Researcher: How does a nanobody hold on to exposed strands where greasy side chains lie among charged ones? The target is translation initiation factor IF-2 from Cyanophyceae, possibly a single domain of it.

Target: MTESDNQVPELIMVEGVIKRSQIGVGTWTLVGMGRTMEIFRAKPQEILQEGLRVRVTGRIRTDVMTAAMVGPVFEIESFQILK

Starting nanobody: QVQLQESGGGLVAAGGSLRLSCAASGNTFSINRMGWYRQAPGKERELVASINLSGRTDYADSVKGRFTISRDNAKNTVYLAMASLKPEDTAVYYCAARTVPSYSSAGRLSPTRDYWGQGTQVTVSS

Predicted starting complex, target first:
């Protein structure tokens, strides 16, 4: 199978938990991969619930800056809520 | 971890149509790309069509305009609609899936993997 790798961050799947950081006015994060990551643009809104267990696919964005400085920024492309 | 089950092959007259299905089961959330390959006797296996999660498709030149790949993400199933079939399309058709790297909550990595179905015969009679 042929995949595009032309400078686009690699698509990955992460299993984790949604948590709201208390830093600043509150920042939505994904706790997974053994770390805490900021959810890019706080999207998708459907998963923004403290303690929600999820699987997400998406990309780590090294090209963005945010004010929260929580950790790496993760842009979510799709999600599955886990029970 | 991922299992692929093909169906829909068979014998069809030239000019006819056939629809292949491939259902993925197991740990399917990490599948990004699914597709169809074929292998005719004495030839190398070749890509026929593939489709990723966003719906982007790729087709071999020999099937463009005649074959259509589609995907039902809710059922983890990919389809190949084959029309205007020719004897040259006779082959074993294989479903394939490719995963993205997957990380557990603790950080354990499952790398990219390719999965293959067992194949289904398509025979086009002249």
């Amino acid at each position: 199978m042929t995949e595009s790798d032309n400078q686009v961050p690699e698509l990955i799947m992460v299993e984790g938990v949604i948590k709201r950081s208390q830093i600043g006015v509150g920042t939505w994060t994904l706790v997974g991969m053994g770390r805490t990551m900021e959810i890019f643009r706080a999207k998708p809104q459907e998963i923004l619930q403290e303690g929600l267990r999820v699987r997400v696919t998406g990309r780590i964005r090294t090209d963005v800056m945010t004010a929260a400085m929580v950790g790496p920024v993760f842009e979510i492309e799709s999600f599955q809520i886990l029970k | 971890q991922v299992q692929l089950q093909e169906s829909g092959g068979g014998l069809v007259a030239a000019g006819g149509s056939l629809r292949l299905s491939c259902a993925a089961s197991g740990n399917t959330f990490s599948i990004n790309r699914m597709g169809w390959y074929r292998q005719a006797p004495g030839k190398e296996r070749e890509l026929v069509a593939s489709i990723n999660l966003s719906g982007r498709t790729d087709y071999a030149d020999s099937v463009k305009g005649r074959f259509t790949i589609s995907r039902d993400n809710a059922k983890n199933t990919v389809y190949l609609a084959m029309a205007s079939l020719k004897p040259e399309d006779t082959a074993v058709y294989y479903c394939a899936a490719r995963t993205v790297p997957s990380y557990s909550s603790a950080g354990r990595l499952s790398p990219t993997r390719d999965y293959w179905g067992q194949g289904t015969q398509v025979t086009v009679s002249s």

Modeller: It has to cover nonpolar surface while satisfying the polar groups it buries. Initially, binder F29 in CDR1 lies against target M13, R55, V56, T57, S78, F79 and Q80, while CDR3 pairs with the target's backbone. Numbering is sequential along each chain. None of these binders has been made or tested, so structures and binding effects alike are predictions.

Researcher: Would R to K at position 33, with L to R at position 53, hurt the binder's grip?

Modeller: No, it is predicted to improve it. Binder L53 has no steady contact, whereas R53 in CDR2 forms a salt bridge with target E77 and hydrogen bonds to T57 and S78. Binder K33 still touches target M1 but loses arginine's bond to the T2 backbone. The trial does not separate the mutations, and both enter the parent sequence, the best design so far.

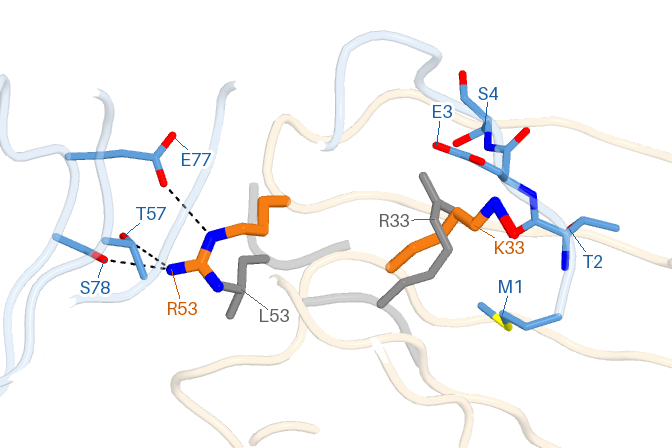
R to K at position 33 and L to R at position 53, old side chains gray and new orange, with target M1, T2, T57, E77 and S78 in blue. The close-ups each come from a single predicted structure, whose polar contacts are dashed; the text counts only contacts that most of the models share.

Researcher: Is binding lower or higher after F to M at position 29 and D to V at position 114?

Modeller: Much lower, by prediction. Methionine lacks the ring's contacts with target M13 and R55, and CDR3 loses two backbone bonds. Binder position 114 gives up only a glancing touch on target M1. A flexible chain may cover the patch poorly, though either mutation could contribute.

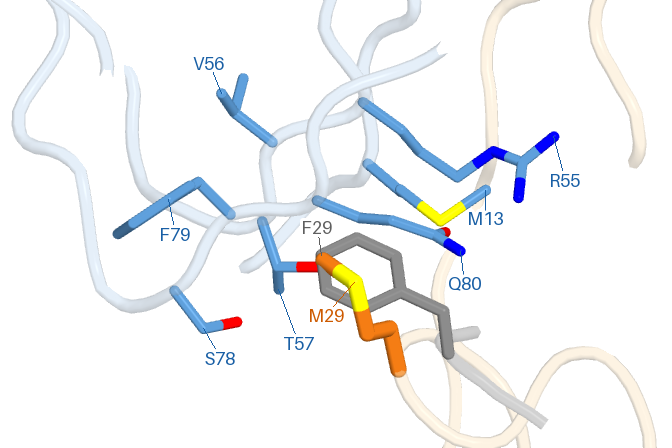
F to M at position 29, beside target M13, R55 and F79.

Researcher: Does F to N at position 29, with S to N at position 104, make the binder stick better?

Modeller: No, predicted binding is far worse. Binder N29 hydrogen bonds to target T57 and S78, apparently a poor exchange for broad packing. In CDR3, N104 loses serine's backbone bond to target M33.

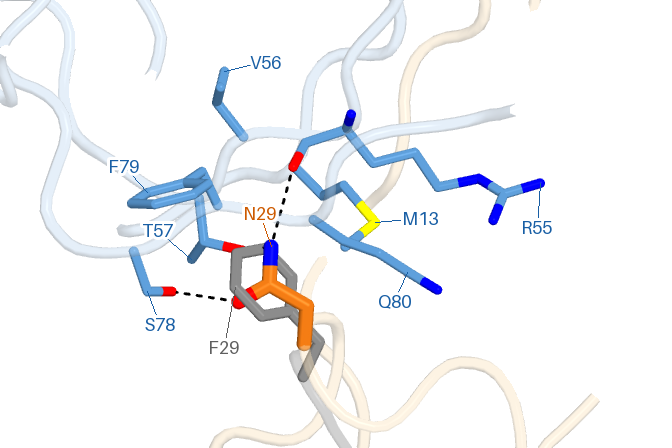
F to N at position 29, beside target T57 and S78.

Researcher: So if I introduce F to L at position 29 and Y to Q at position 103, does binding go down?

Modeller: Yes, it is expected to drop sharply. Two aromatic rings go, including binder Y103, which rests against target I12 and M33. No reliable pose emerges, so contacts cannot apportion the loss.

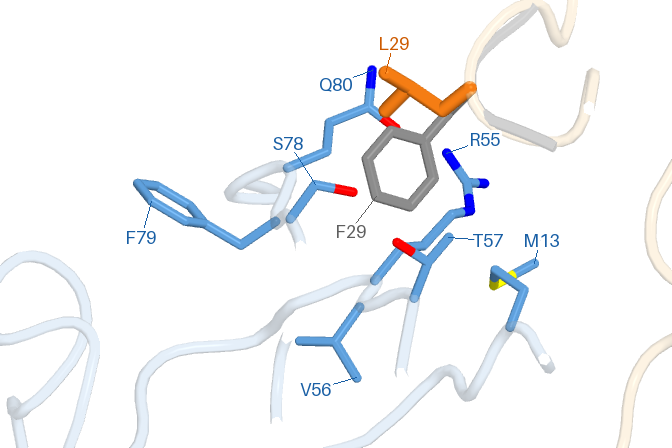
F to L at position 29, overlaid on the parent's pose near target M13, R55 and F79.

Researcher: Would S to Y at position 104 weaken the grip?

Modeller: No, it is predicted to strengthen it. Serine's backbone bond to target M33 gives way to tyrosine packing against target M13, E15 and R55, and binder S105 rearranges its bonds to E15. The ring plausibly suits methionine and the carbon stems of those charged residues. Y104 joins the parent sequence.

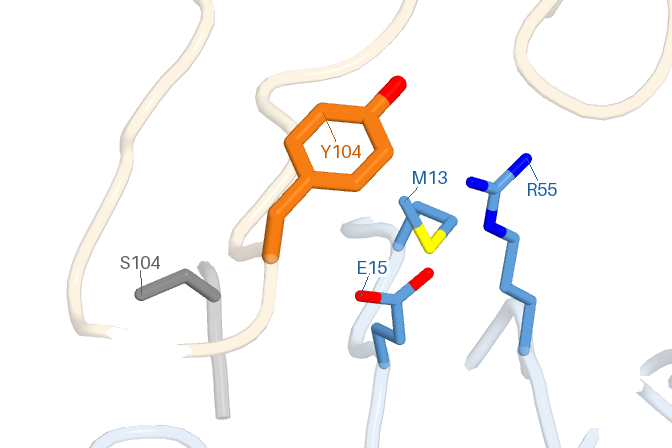
S to Y at position 104, beside target M13, E15 and R55.

Researcher: Is binding lower or higher after P to A at position 101 and T to P at position 112?

Modeller: Higher, as modelled, and both CDR3 mutations carry forward. Binder A101 keeps the backbone bond to target M13 but sheds proline's packing on E10 and I12, while binder N32 regains a contact with target L11. Position 112 has no steady contact either way. These contacts do not readily explain the gain.

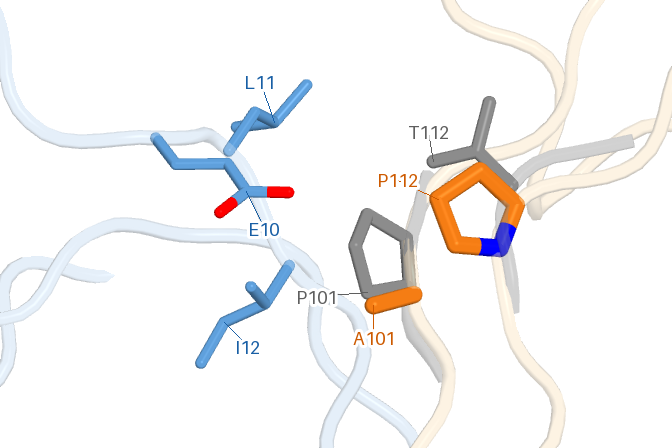
P to A at position 101 and T to P at position 112, with target E10, L11 and I12.

Researcher: Does S to F at position 102, with S to R at position 105, improve binding?

Modeller: No, computed binding is much worse. Binder F102 reaches beyond target M13 to E15 and R55, but binder Y104 loses M13, and R105 forfeits serine's hydrogen bonds to E15. The two rings may compete for one surface.

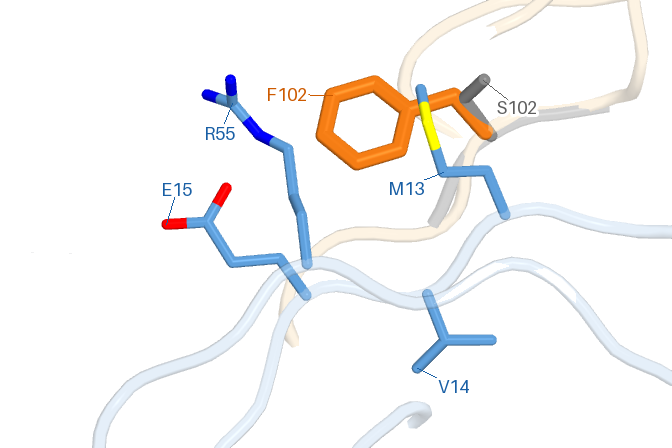
S to F at position 102, beside target M13, E15 and R55.

Researcher: If I introduce F to L at position 29 alone, does binding go down?

Modeller: Yes, the predicted drop is large. Leucine still touches target R55, V56, S78 and F79, but no longer M13 or Q80. Being hydrophobic seems insufficient without the ring's breadth.

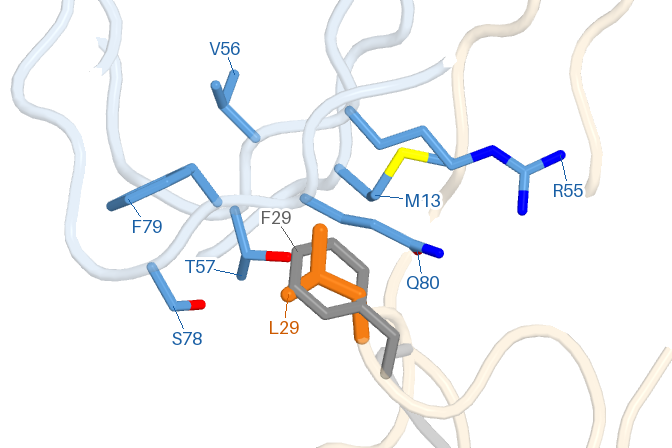
F to L at position 29, beside target M13, V56 and Q80.

Researcher: Would F to L at position 29 hurt when paired with Y to F at position 103?

Modeller: Yes, it is expected to weaken binding greatly, and the binder cannot be placed with confidence. Leucine alone retains a pose, which hints that the hydroxyl of binder Y103 matters, although its contacts do not show why.

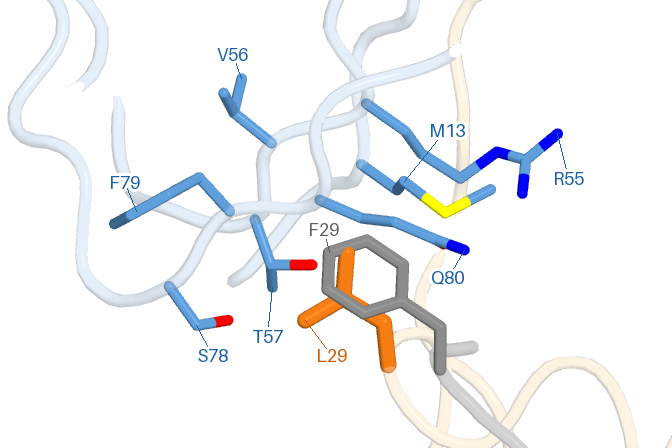
F to L at position 29, beside target R55, S78 and F79.

Researcher: Is binding lower or higher after R to K at position 56 and Y to W at position 103?

Modeller: Far lower in the prediction, with no dependable pose. In the parent sequence, R56 of CDR2 forms a salt bridge with target D5. Lysine has less reach, and tryptophan may be too bulky beside target I12 and M33, but neither effect is isolated.

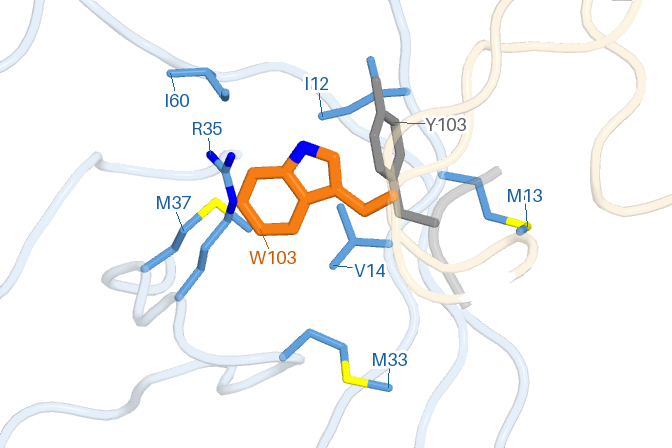
Y to W at position 103, beside target I12, M13 and M33.

Researcher: Does Y to A at position 104 make the binder stick better?

Modeller: No, modelled binding is worse. Alanine restores the backbone bond to target M33 but loses the packing on M13, E15 and R55, and binder S105 lets go of E15. That supports the ring's value here.

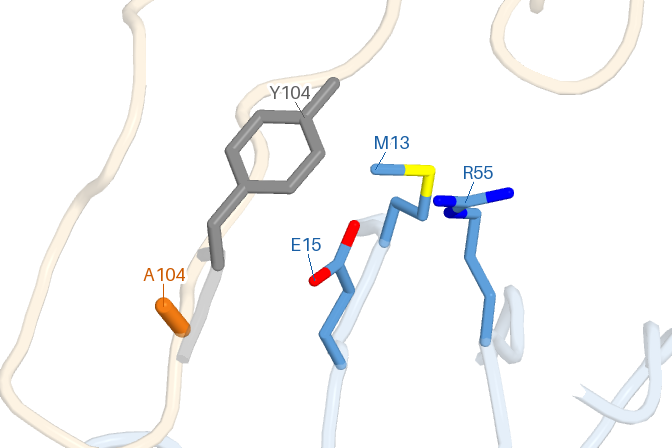
Y to A at position 104, beside target M13, E15 and R55.

Researcher: So with R to L at position 53 and Y to S at position 104, does binding go down?

Modeller: Yes, it is predicted to drop. Binder L53 loses the links to target E77 and S78, and S104 lacks tyrosine's packing. CDR3 gains backbone bonds to target E15, M33 and G34, apparently too little to compensate.

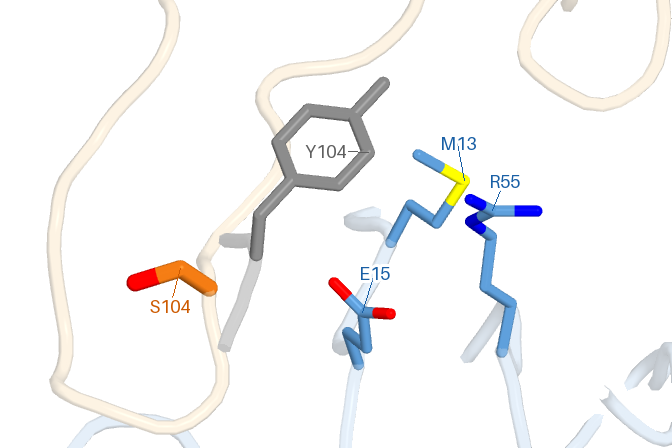
Y to S at position 104, beside target M13, E15 and R55.

Researcher: Would F to L at position 29, with R to F at position 53, hurt the grip?

Modeller: Yes, severely, according to the prediction. Binder L29 retains only target R55. Binder F53 lies against target L11 and E77, as arginine does, but supplies neither the salt bridge nor the hydrogen bond. Leucine is costly by itself, so the share of F53 is unclear.

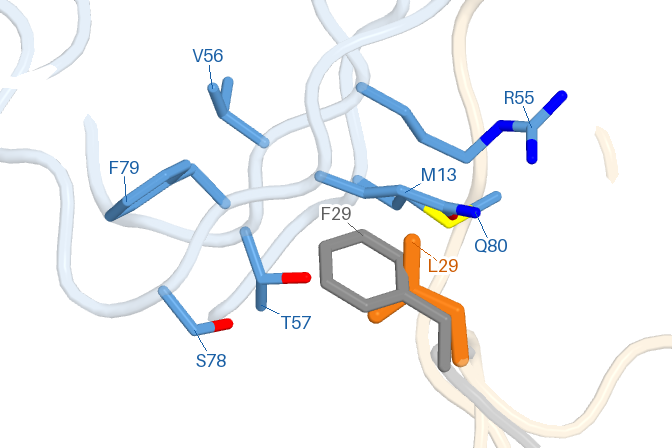
F to L at position 29, beside target M13, R55 and Q80.

Researcher: Is binding lower or higher after F to A at position 29?

Modeller: Much lower, as computed. Alanine makes no lasting contact with the target, presumably because a methyl group cannot span the strands that the ring covers. Binder Y104 also slips off target E15.

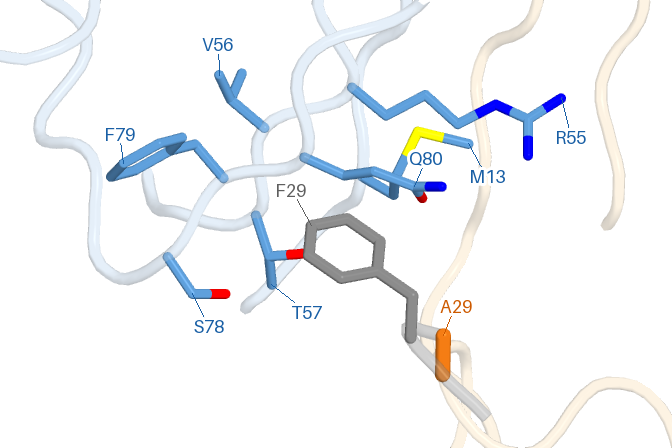
F to A at position 29, beside target M13, R55 and F79.

Researcher: Does R to D at position 53 tighten binding?

Modeller: No, it is expected to weaken it. Aspartate only grazes target L11, losing the salt bridge to E77 and the bond to S78. A short, negative side chain probably fits poorly beside that glutamate.

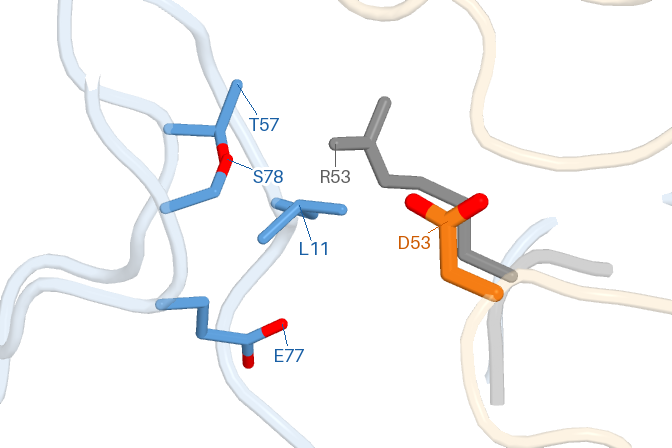
R to D at position 53, beside target L11, E77 and S78.

Researcher: If I introduce F to R at position 29 and Y to A at position 104, does binding go down?

Modeller: Yes, predicted binding falls steeply. Both rings that meet target M13 and R55 are gone. Lost packing is a likely cause, but there is no trustworthy pose to inspect.

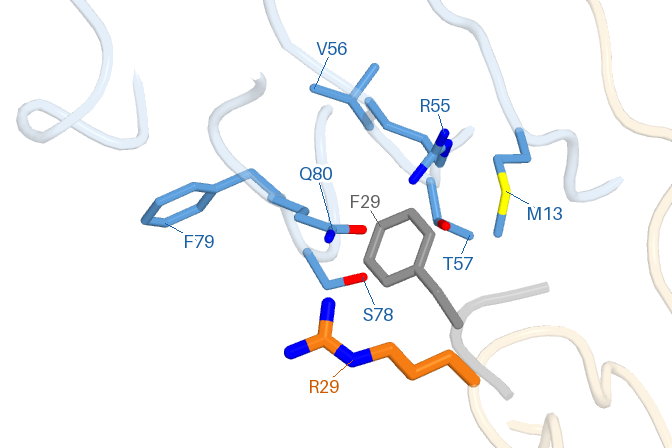
F to R at position 29, beside target M13, R55 and F79.

Researcher: Would A to Y at position 101, with Y to T at position 103, hurt the grip?

Modeller: Yes, it is predicted to weaken it greatly, leaving the pose uncertain. In the parent sequence, both positions bond to the backbone of target M13. Added bulk at one or a missing ring at the other might disturb that pairing.

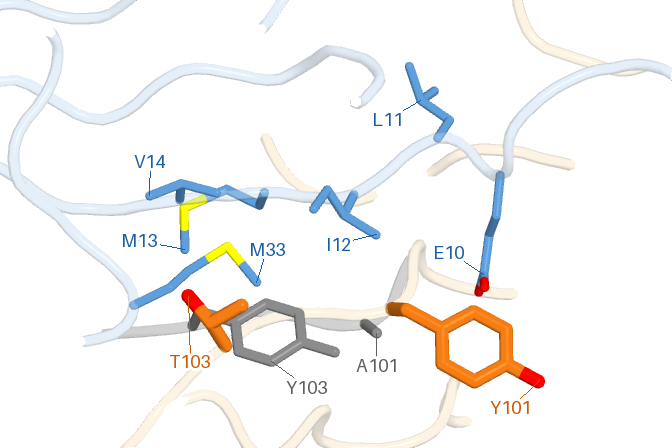
A to Y at position 101 and Y to T at position 103, overlaid on the parent's pose near target I12, M13 and M33.

Researcher: Which design comes out best overall?

Modeller: The one carrying K33, R53, A101, Y104 and P112, with a confidently modelled interface and far better predicted binding than the start.

Final nanobody: QVQLQESGGGLVAAGGSLRLSCAASGNTFSINKMGWYRQAPGKERELVASINRSGRTDYADSVKGRFTISRDNAKNTVYLAMASLKPEDTAVYYCAARTVASYYSAGRLSPPRDYWGQGTQVTVSS

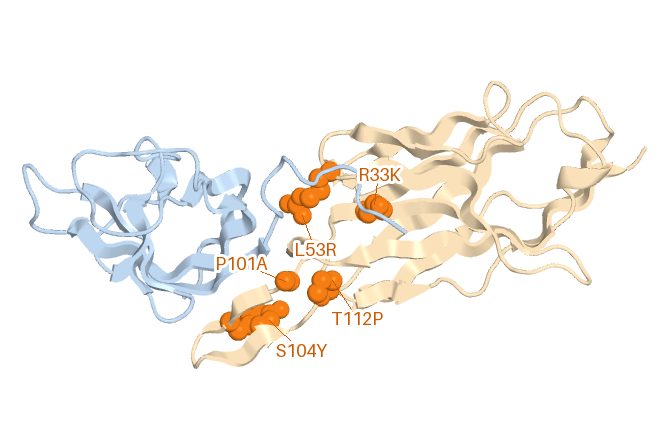
The final complex, target pale blue and binder pale orange, with side chains that differ from the start as orange spheres.

Researcher: What does this target want from a binder?

Modeller: The predictions favor phenylalanine at binder position 29, spread across the strands, arginine at 53 to meet target E77 and S78, and tyrosine at 104 over target M13, E15 and R55. They also favor a CDR3 that pairs with the target's backbone through A101 and Y103, with serines at 102 and 105, although the evidence for those four comes only from paired mutations. They argue against replacing binder F29 with aliphatic, polar or charged residues, placing an acid at 53, shrinking 104, or enlarging 102 and 105 together.